# Mutations in a minibinder against a DUF192 protein

The target is a DUF192 domain-containing protein from Burkholderiales.

Target sequence: MRKIRAAYLAAVTASFAFISTLPAAAQESQPQLPTTPLNIGIHVIKAEVARSEDQREQGLMFRKRMGANEGMVFVFDTPAGICMWMKNTLIPLSVAFIDKKGAILNVEEMKAQTLDSHCAQGAASYALEMNKGWFKEKNIKPGTVIEGLPQ

Starting binder sequence: MTPEEREADRIYEEVLEYLGFRGVILIEQMRAIDRLIEAVEEGRSLEEVRAAAERVRELIRREAERQ

Modelled complex:
Amino acid sequence: MRKIRAAYLAAVTASFAFISTLPAAAQESQPQLPTTPLNIGIHVIKAEVARSEDQREQGLMFRKRMGANEGMVFVFDTPAGICMWMKNTLIPLSVAFIDKKGAILNVEEMKAQTLDSHCAQGAASYALEMNKGWFKEKNIKPGTVIEGLPQ
Amino acid sequence: MTPEEREADRIYEEVLEYLGFRGVILIEQMRAIDRLIEAVEEGRSLEEVRAAAERVRELIRREAERQ
């Protein structure tokens, strides 16, 4: 019955942010990160590389748009059980969690500005975020090996 | 809403602020966050809500110490 509290908090902050004068730093995405090409089947992705803890934690927060074959690859130094959510993330995304061999573990579809958790189904060495639906539209399934992943 | 519900919401909001721009979360930490959300949504006692919130903070501190 009260499952809308997280949505209520997101709605309240979004309303105030639109009306009030907020500090610029509170509402800004991180600068575009260095990119690398990734290959998934016949498709080539231009992926920003999030390596540092700060880059990974901020991710695509506050980003207003992303090109159709652009994304962000998160690099984890130690394979881990990780989750992501869409806190402060304005565009809808899909995430592929990727093991150390470059194989996709699972794909999750994520709604903008929600706090639902989306978790890797195993120890992930990478996560790749694309615009929502990209993996489904390209028929990319778990087990697919991504090439070009940063070392 | 009741004063207890307002306080539970405040406890939850303080945890969200503590997490800051943390968009990537270890699975154990996320499970603790989910338990806090459930405690608030189900209207559990403030003692239970505070304990769930402290568990989240503890797990975040523990990870920070490992780095």

All structures here are computed, and every effect on binding is a prediction drawn from them, not a measurement.

## 1. What does Glu5Lys do in the binder's first helix?

Result: Predicted binding is weaker, so the starting sequence remains the working design. Glu5 only grazes target Arg2, and the mutant cannot be placed reliably. Reversing the charge near target Arg2 and Arg5 may introduce repulsion.

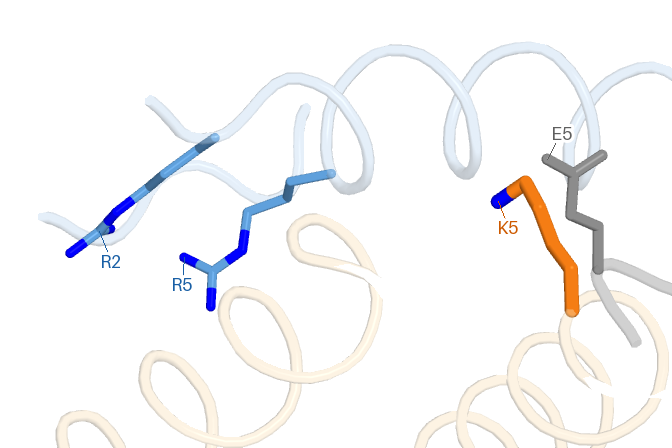
Glu5Lys, with the old side chain in gray, the new one in orange, and target Arg2 and Arg5 in blue. Each close-up shows one of several predicted models, with close polar atoms joined by dashes; a bond that most other predictions lack is treated as absent in the text.

## 2. How does Leu16Gln fare further along that helix?

Result: The mutation is expected to reduce affinity sharply and is dropped. Leu16 rests against target Leu115 and makes a backbone hydrogen bond with target Lys87, whereas the mutant has no dependable binding mode. Polar glutamine probably suits this hydrophobic spot poorly.

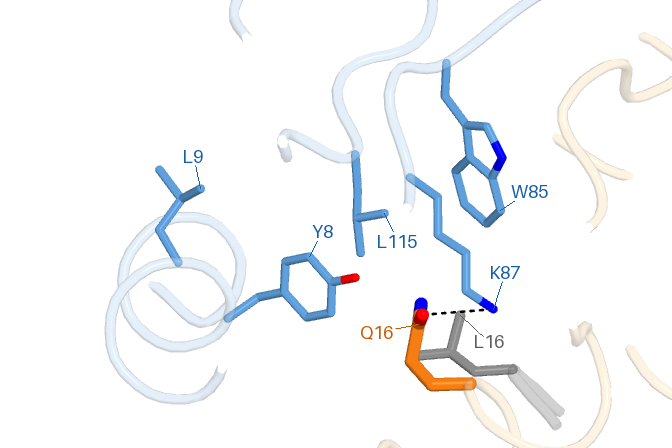
Leu16Gln among target Tyr8, Leu9, Trp85, Lys87 and Leu115.

## 3. What follows from Ala8Met in the first helix?

Result: Predicted binding is much weaker, and alanine stays. Ala8 has no consistent contact with the target, and the mutant's placement is uncertain, so the contacts do not explain the loss.

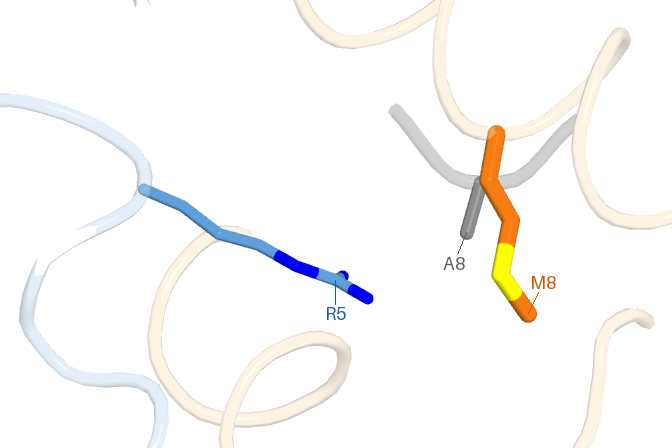
Ala8Met near target Arg5, with the mutant overlaid on the working design's pose.

## 4. What happens with Leu16Phe?

Result: A large reduction in affinity is expected, so leucine is retained. The model no longer settles on a complex in which to trace the contacts with target Lys87 and Leu115. Since both glutamine and phenylalanine fare badly, leucine's size and shape may matter along with its hydrophobicity.

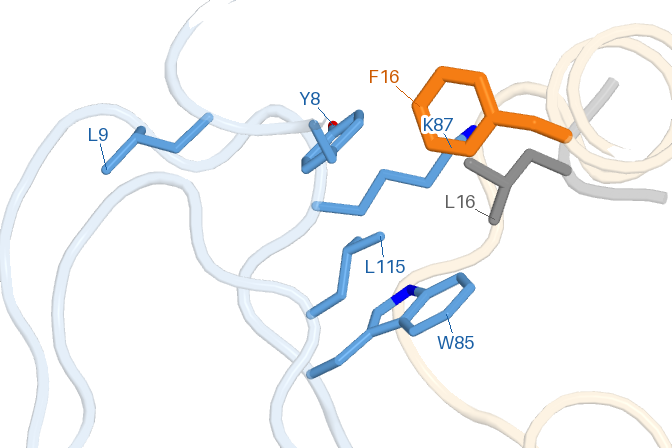
Leu16Phe with target Tyr8, Leu9, Trp85, Lys87 and Leu115.

## 5. What does Gly23Arg do in the loop after the first helix?

Result: Predicted binding is stronger, and this mutant becomes the working design. Gly23 offers only a backbone hydrogen bond to target Glu57. Arg23 keeps it, adds hydrogen bonds to the target's Trp85 backbone and Thr89, and lies against Glu57, Met61 and Met84. It also forms a salt bridge with target Glu129. Arginine appears to fill unused space while delivering its charged tip to polar partners.

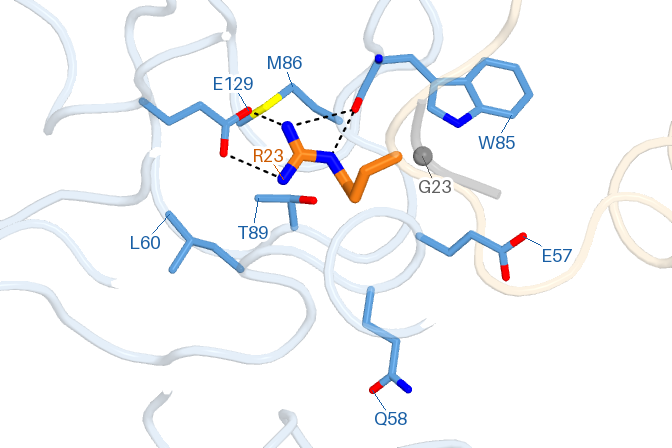
Gly23Arg amid target residues including Glu57, Trp85, Thr89 and Glu129.

## 6. How does Ile25Phe affect the binder's short strand?

Result: The mutation is expected to enhance affinity greatly and is carried forward. Both residues pair with the backbone of target Cys83 and lean on target Trp85, but a flat aromatic ring may fit the tryptophan better. Elsewhere, binder Met30 gains contact with target Met84 and binder Asp34 hydrogen-bonds to target Ser117, while binder Arg23 stops packing against target Glu57.

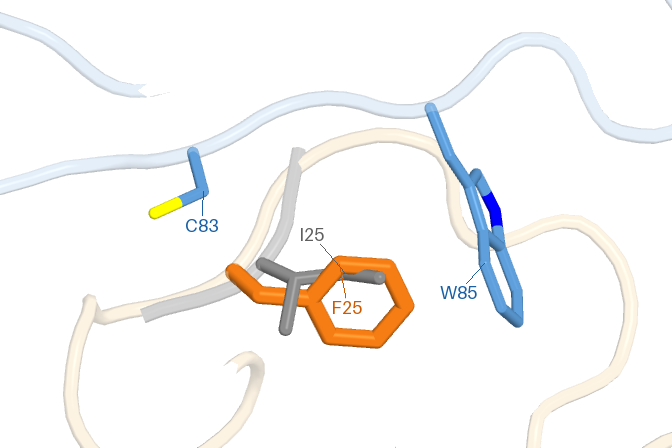
Ile25Phe beside target Cys83 and Trp85.

## 7. What comes of Arg22Pro in the loop?

Result: Predicted binding is far weaker, so arginine stays. Proline still touches target Glu57 and keeps the backbone hydrogen bond to target Trp85, but the salt bridge with Glu57 disappears. Binder Leu16 and Gly20 also lose their hydrogen bonds to target Lys87, and binder Phe21 parts from target Phe62. New packing by binder Arg23 and Ile27 does not compensate. Besides removing a charge, proline may distort the loop.

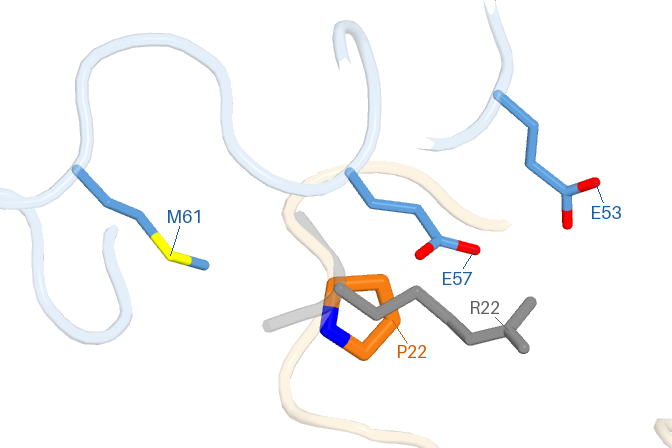
Arg22Pro with target Glu53, Glu57 and Met61.

## 8. What is the effect of Tyr12Leu in the first helix?

Result: This mutation is expected to enhance affinity, and it joins Gly23Arg and Ile25Phe in the working design. Either side chain contacts target Ile4, though the smaller, nonpolar leucine may fit against it more easily. Binder Asp34 gains a backbone hydrogen bond with target Arg5 while binder Glu41 loses contact with target Lys3, suggesting a shift in the target's N-terminal segment.

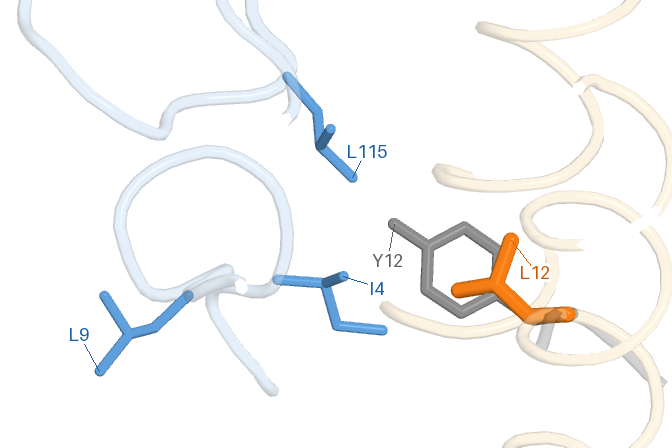
Tyr12Leu near target Ile4, Leu9 and Leu115.

## 9. How does Leu19Val fare at the end of the first helix?

Result: Predicted binding is about the same, and the working design keeps leucine. Both residues sit against target Trp85, so a shorter hydrophobic side chain seems sufficient here.

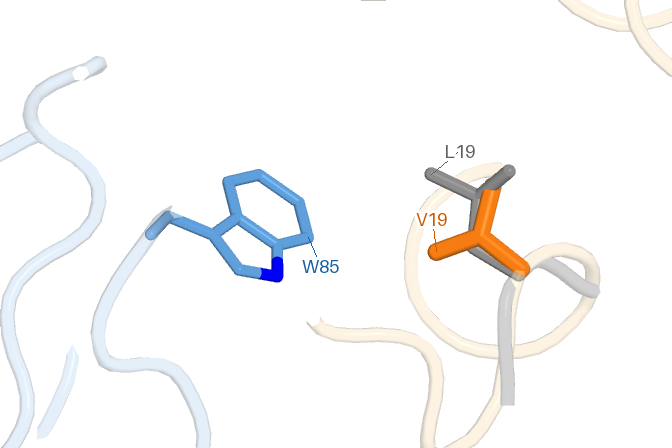
Leu19Val next to target Trp85.

## 10. What happens with Arg22Met?

Result: Much weaker binding is predicted, and the mutant is set aside. In the working design, Arg22 lies along target Glu57 and makes a backbone hydrogen bond to target Trp85. With methionine, no trustworthy arrangement emerges. Methionine is long and flexible but neutral, which suggests that positive charge matters beside this acidic part of the target.

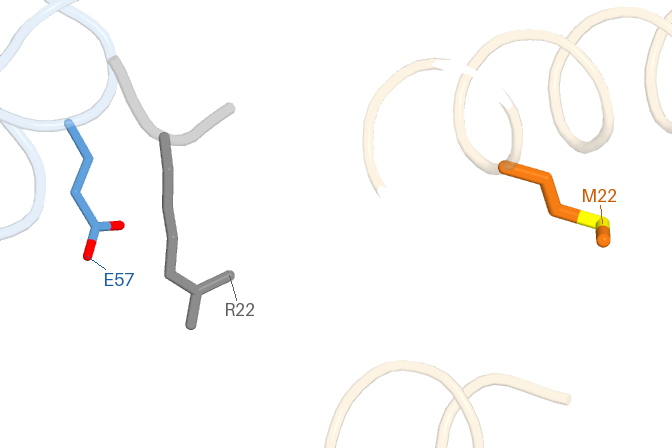
Arg22Met near target Glu57, with the mutant superimposed on the working design's pose.

## 11. What does Arg23Tyr change?

Result: It is expected to reduce affinity substantially, so Arg23 remains. On the target, tyrosine keeps the backbone bond to Glu57 and touches a broad patch including Met61, Phe74 and Met84. However, the hydrogen bonds to Trp85 and Thr89 vanish, and the Glu129 salt bridge gives way to a hydrogen bond. Extra packing apparently cannot replace arginine's polar network.

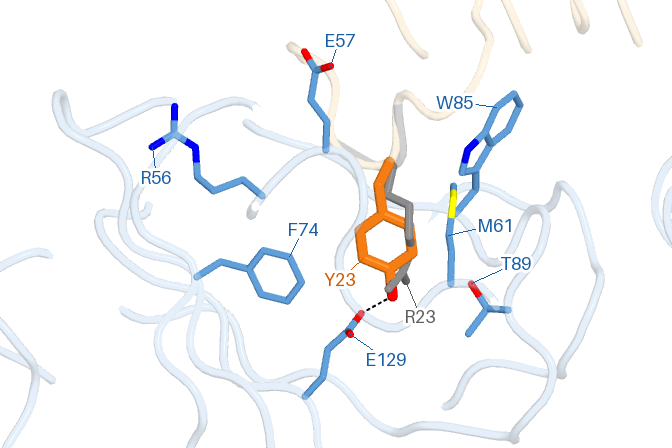
Arg23Tyr among target residues including Glu57, Met61, Phe74, Trp85, Thr89 and Glu129.

## 12. What follows from Phe21Arg in the loop?

Result: Predicted binding is far weaker, and phenylalanine is kept. Its ring nestles against target Met61 and Phe62, while the mutant's position on the target is unresolved. A charged side chain is probably a poor partner for this nonpolar patch.

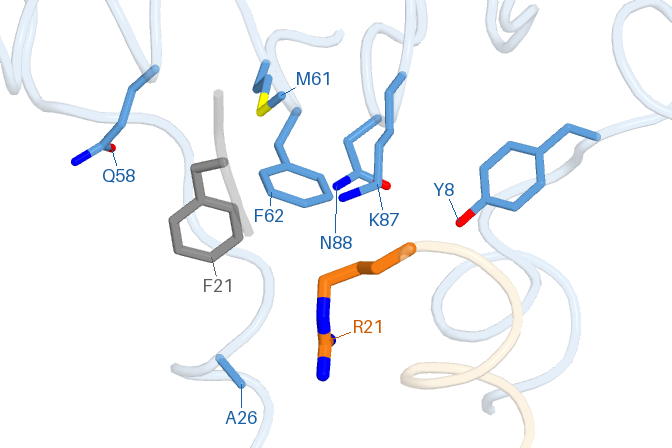
Phe21Arg laid onto the working design's pose, with target residues including Met61, Phe62 and Lys87.

## 13. How does Arg22Lys fare?

Result: Expected affinity is essentially unchanged, and the working design stays as it is. Lysine preserves the packing with target Glu57 and the backbone bond to target Trp85, and it forms salt bridges with target Glu53 and Glu57. These bring no clear gain, but the contrast with proline and methionine supports a preference for positive charge.

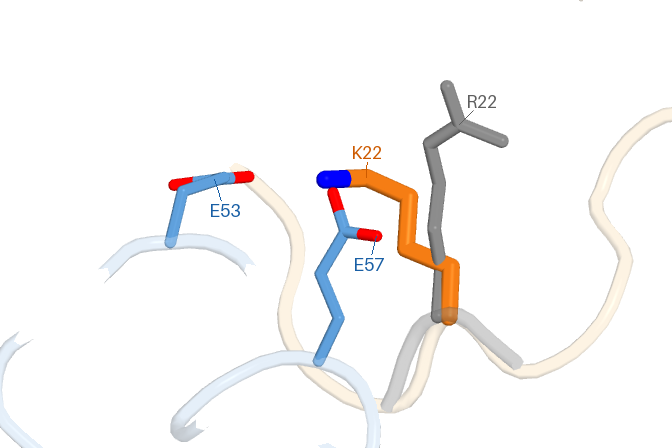
Arg22Lys beside target Glu53 and Glu57.

## 14. What is the effect of Arg23Val?

Result: Weaker binding is predicted, so the mutation is not adopted. Valine retains the backbone bonds to target Glu57 and Trp85 and touches Trp85, but loses target Met61, Thr89 and Glu129. Keeping both backbone pairings may explain why it costs less than tyrosine.

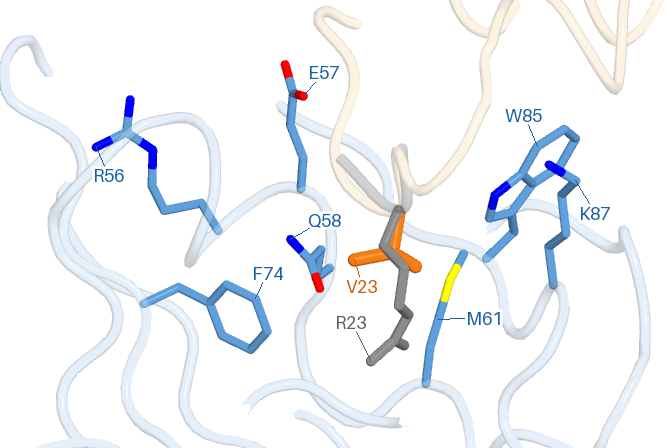
Arg23Val with target residues including Glu57, Met61 and Trp85.

## 15. What does Glu42Ile do in the second helix?

Result: Predicted binding hardly changes, and glutamate stays. Both side chains touch target Met1, a contact that seems indifferent to whether this residue is acidic or hydrophobic.

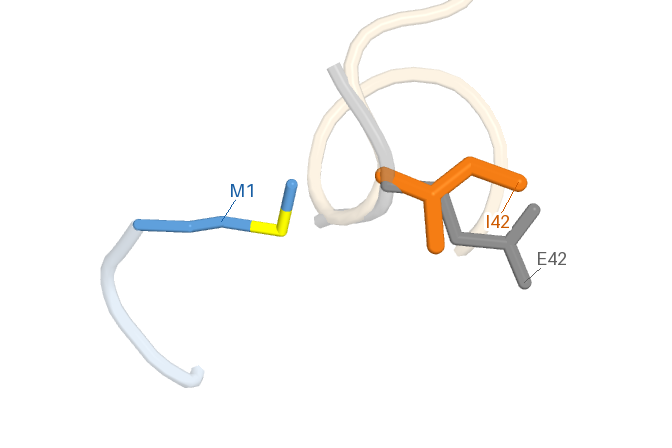
Glu42Ile next to target Met1.

## 16. What comes of Phe25Gln in the strand?

Result: This mutation is expected to reduce affinity greatly and is discarded. Phe25 pairs with the backbone of target Cys83 and presses on target Trp85, whereas the mutant yields no convincing complex. Glutamine could in principle make the same backbone bond, so the missing hydrophobic ring is the likelier cause.

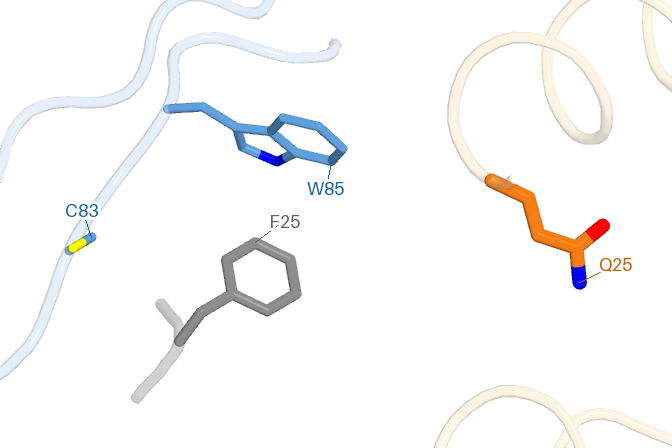
Phe25Gln overlaid on the working design's pose, beside target Cys83 and Trp85.

## Which design ranks highest?

The best design carries Tyr12Leu, Gly23Arg and Ile25Phe. Its predicted binding is much stronger than that of the starting binder, and its interface is modelled with confidence.

Final binder sequence: MTPEEREADRILEEVLEYLGFRRVFLIEQMRAIDRLIEAVEEGRSLEEVRAAAERVRELIRREAERQ

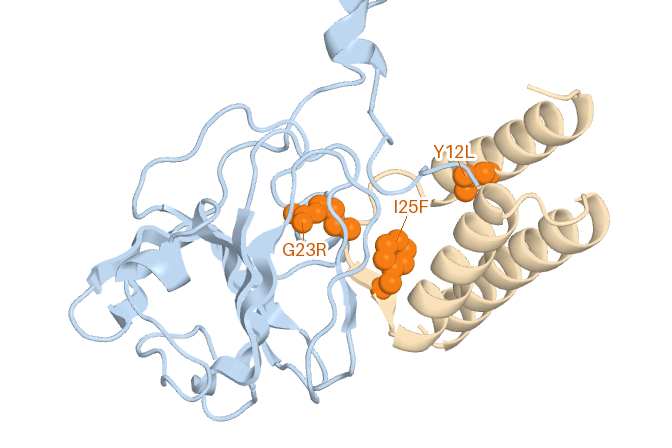
The final complex, with the target in pale blue, the binder in pale orange, and the Tyr12Leu, Gly23Arg and Ile25Phe side chains as orange spheres.

## What does this target want from a binder?

The predictions favor an interface centered on binder residues 21 to 27, whose backbone pairs with target Glu57, Gly81, Cys83 and Trp85. In the loop, they favor phenylalanine at 21 for target Met61 and Phe62, arginine or lysine at 22 beside the acidic helix, and arginine at 23 to reach target Thr89 and Glu129.

Around target Trp85, the models favor hydrophobic side chains: phenylalanine at 25, leucine at 16, and leucine or valine at 19. Binder Met30 and Ile33 complete this cluster, and binder Val24 meets target Phe74, Phe76 and Met84, though no mutant tests these positions. The target's N-terminal segment lies against both binder helices, with leucine preferred to tyrosine at 12 and some freedom at 42.

The predictions argue against uncharged residues at 22, tyrosine or valine at 23, glutamine at 16 or 25, phenylalanine at 16, and arginine at 21. They also disfavor lysine at 5 and methionine at 8, even though the original residues there have little contact with the target.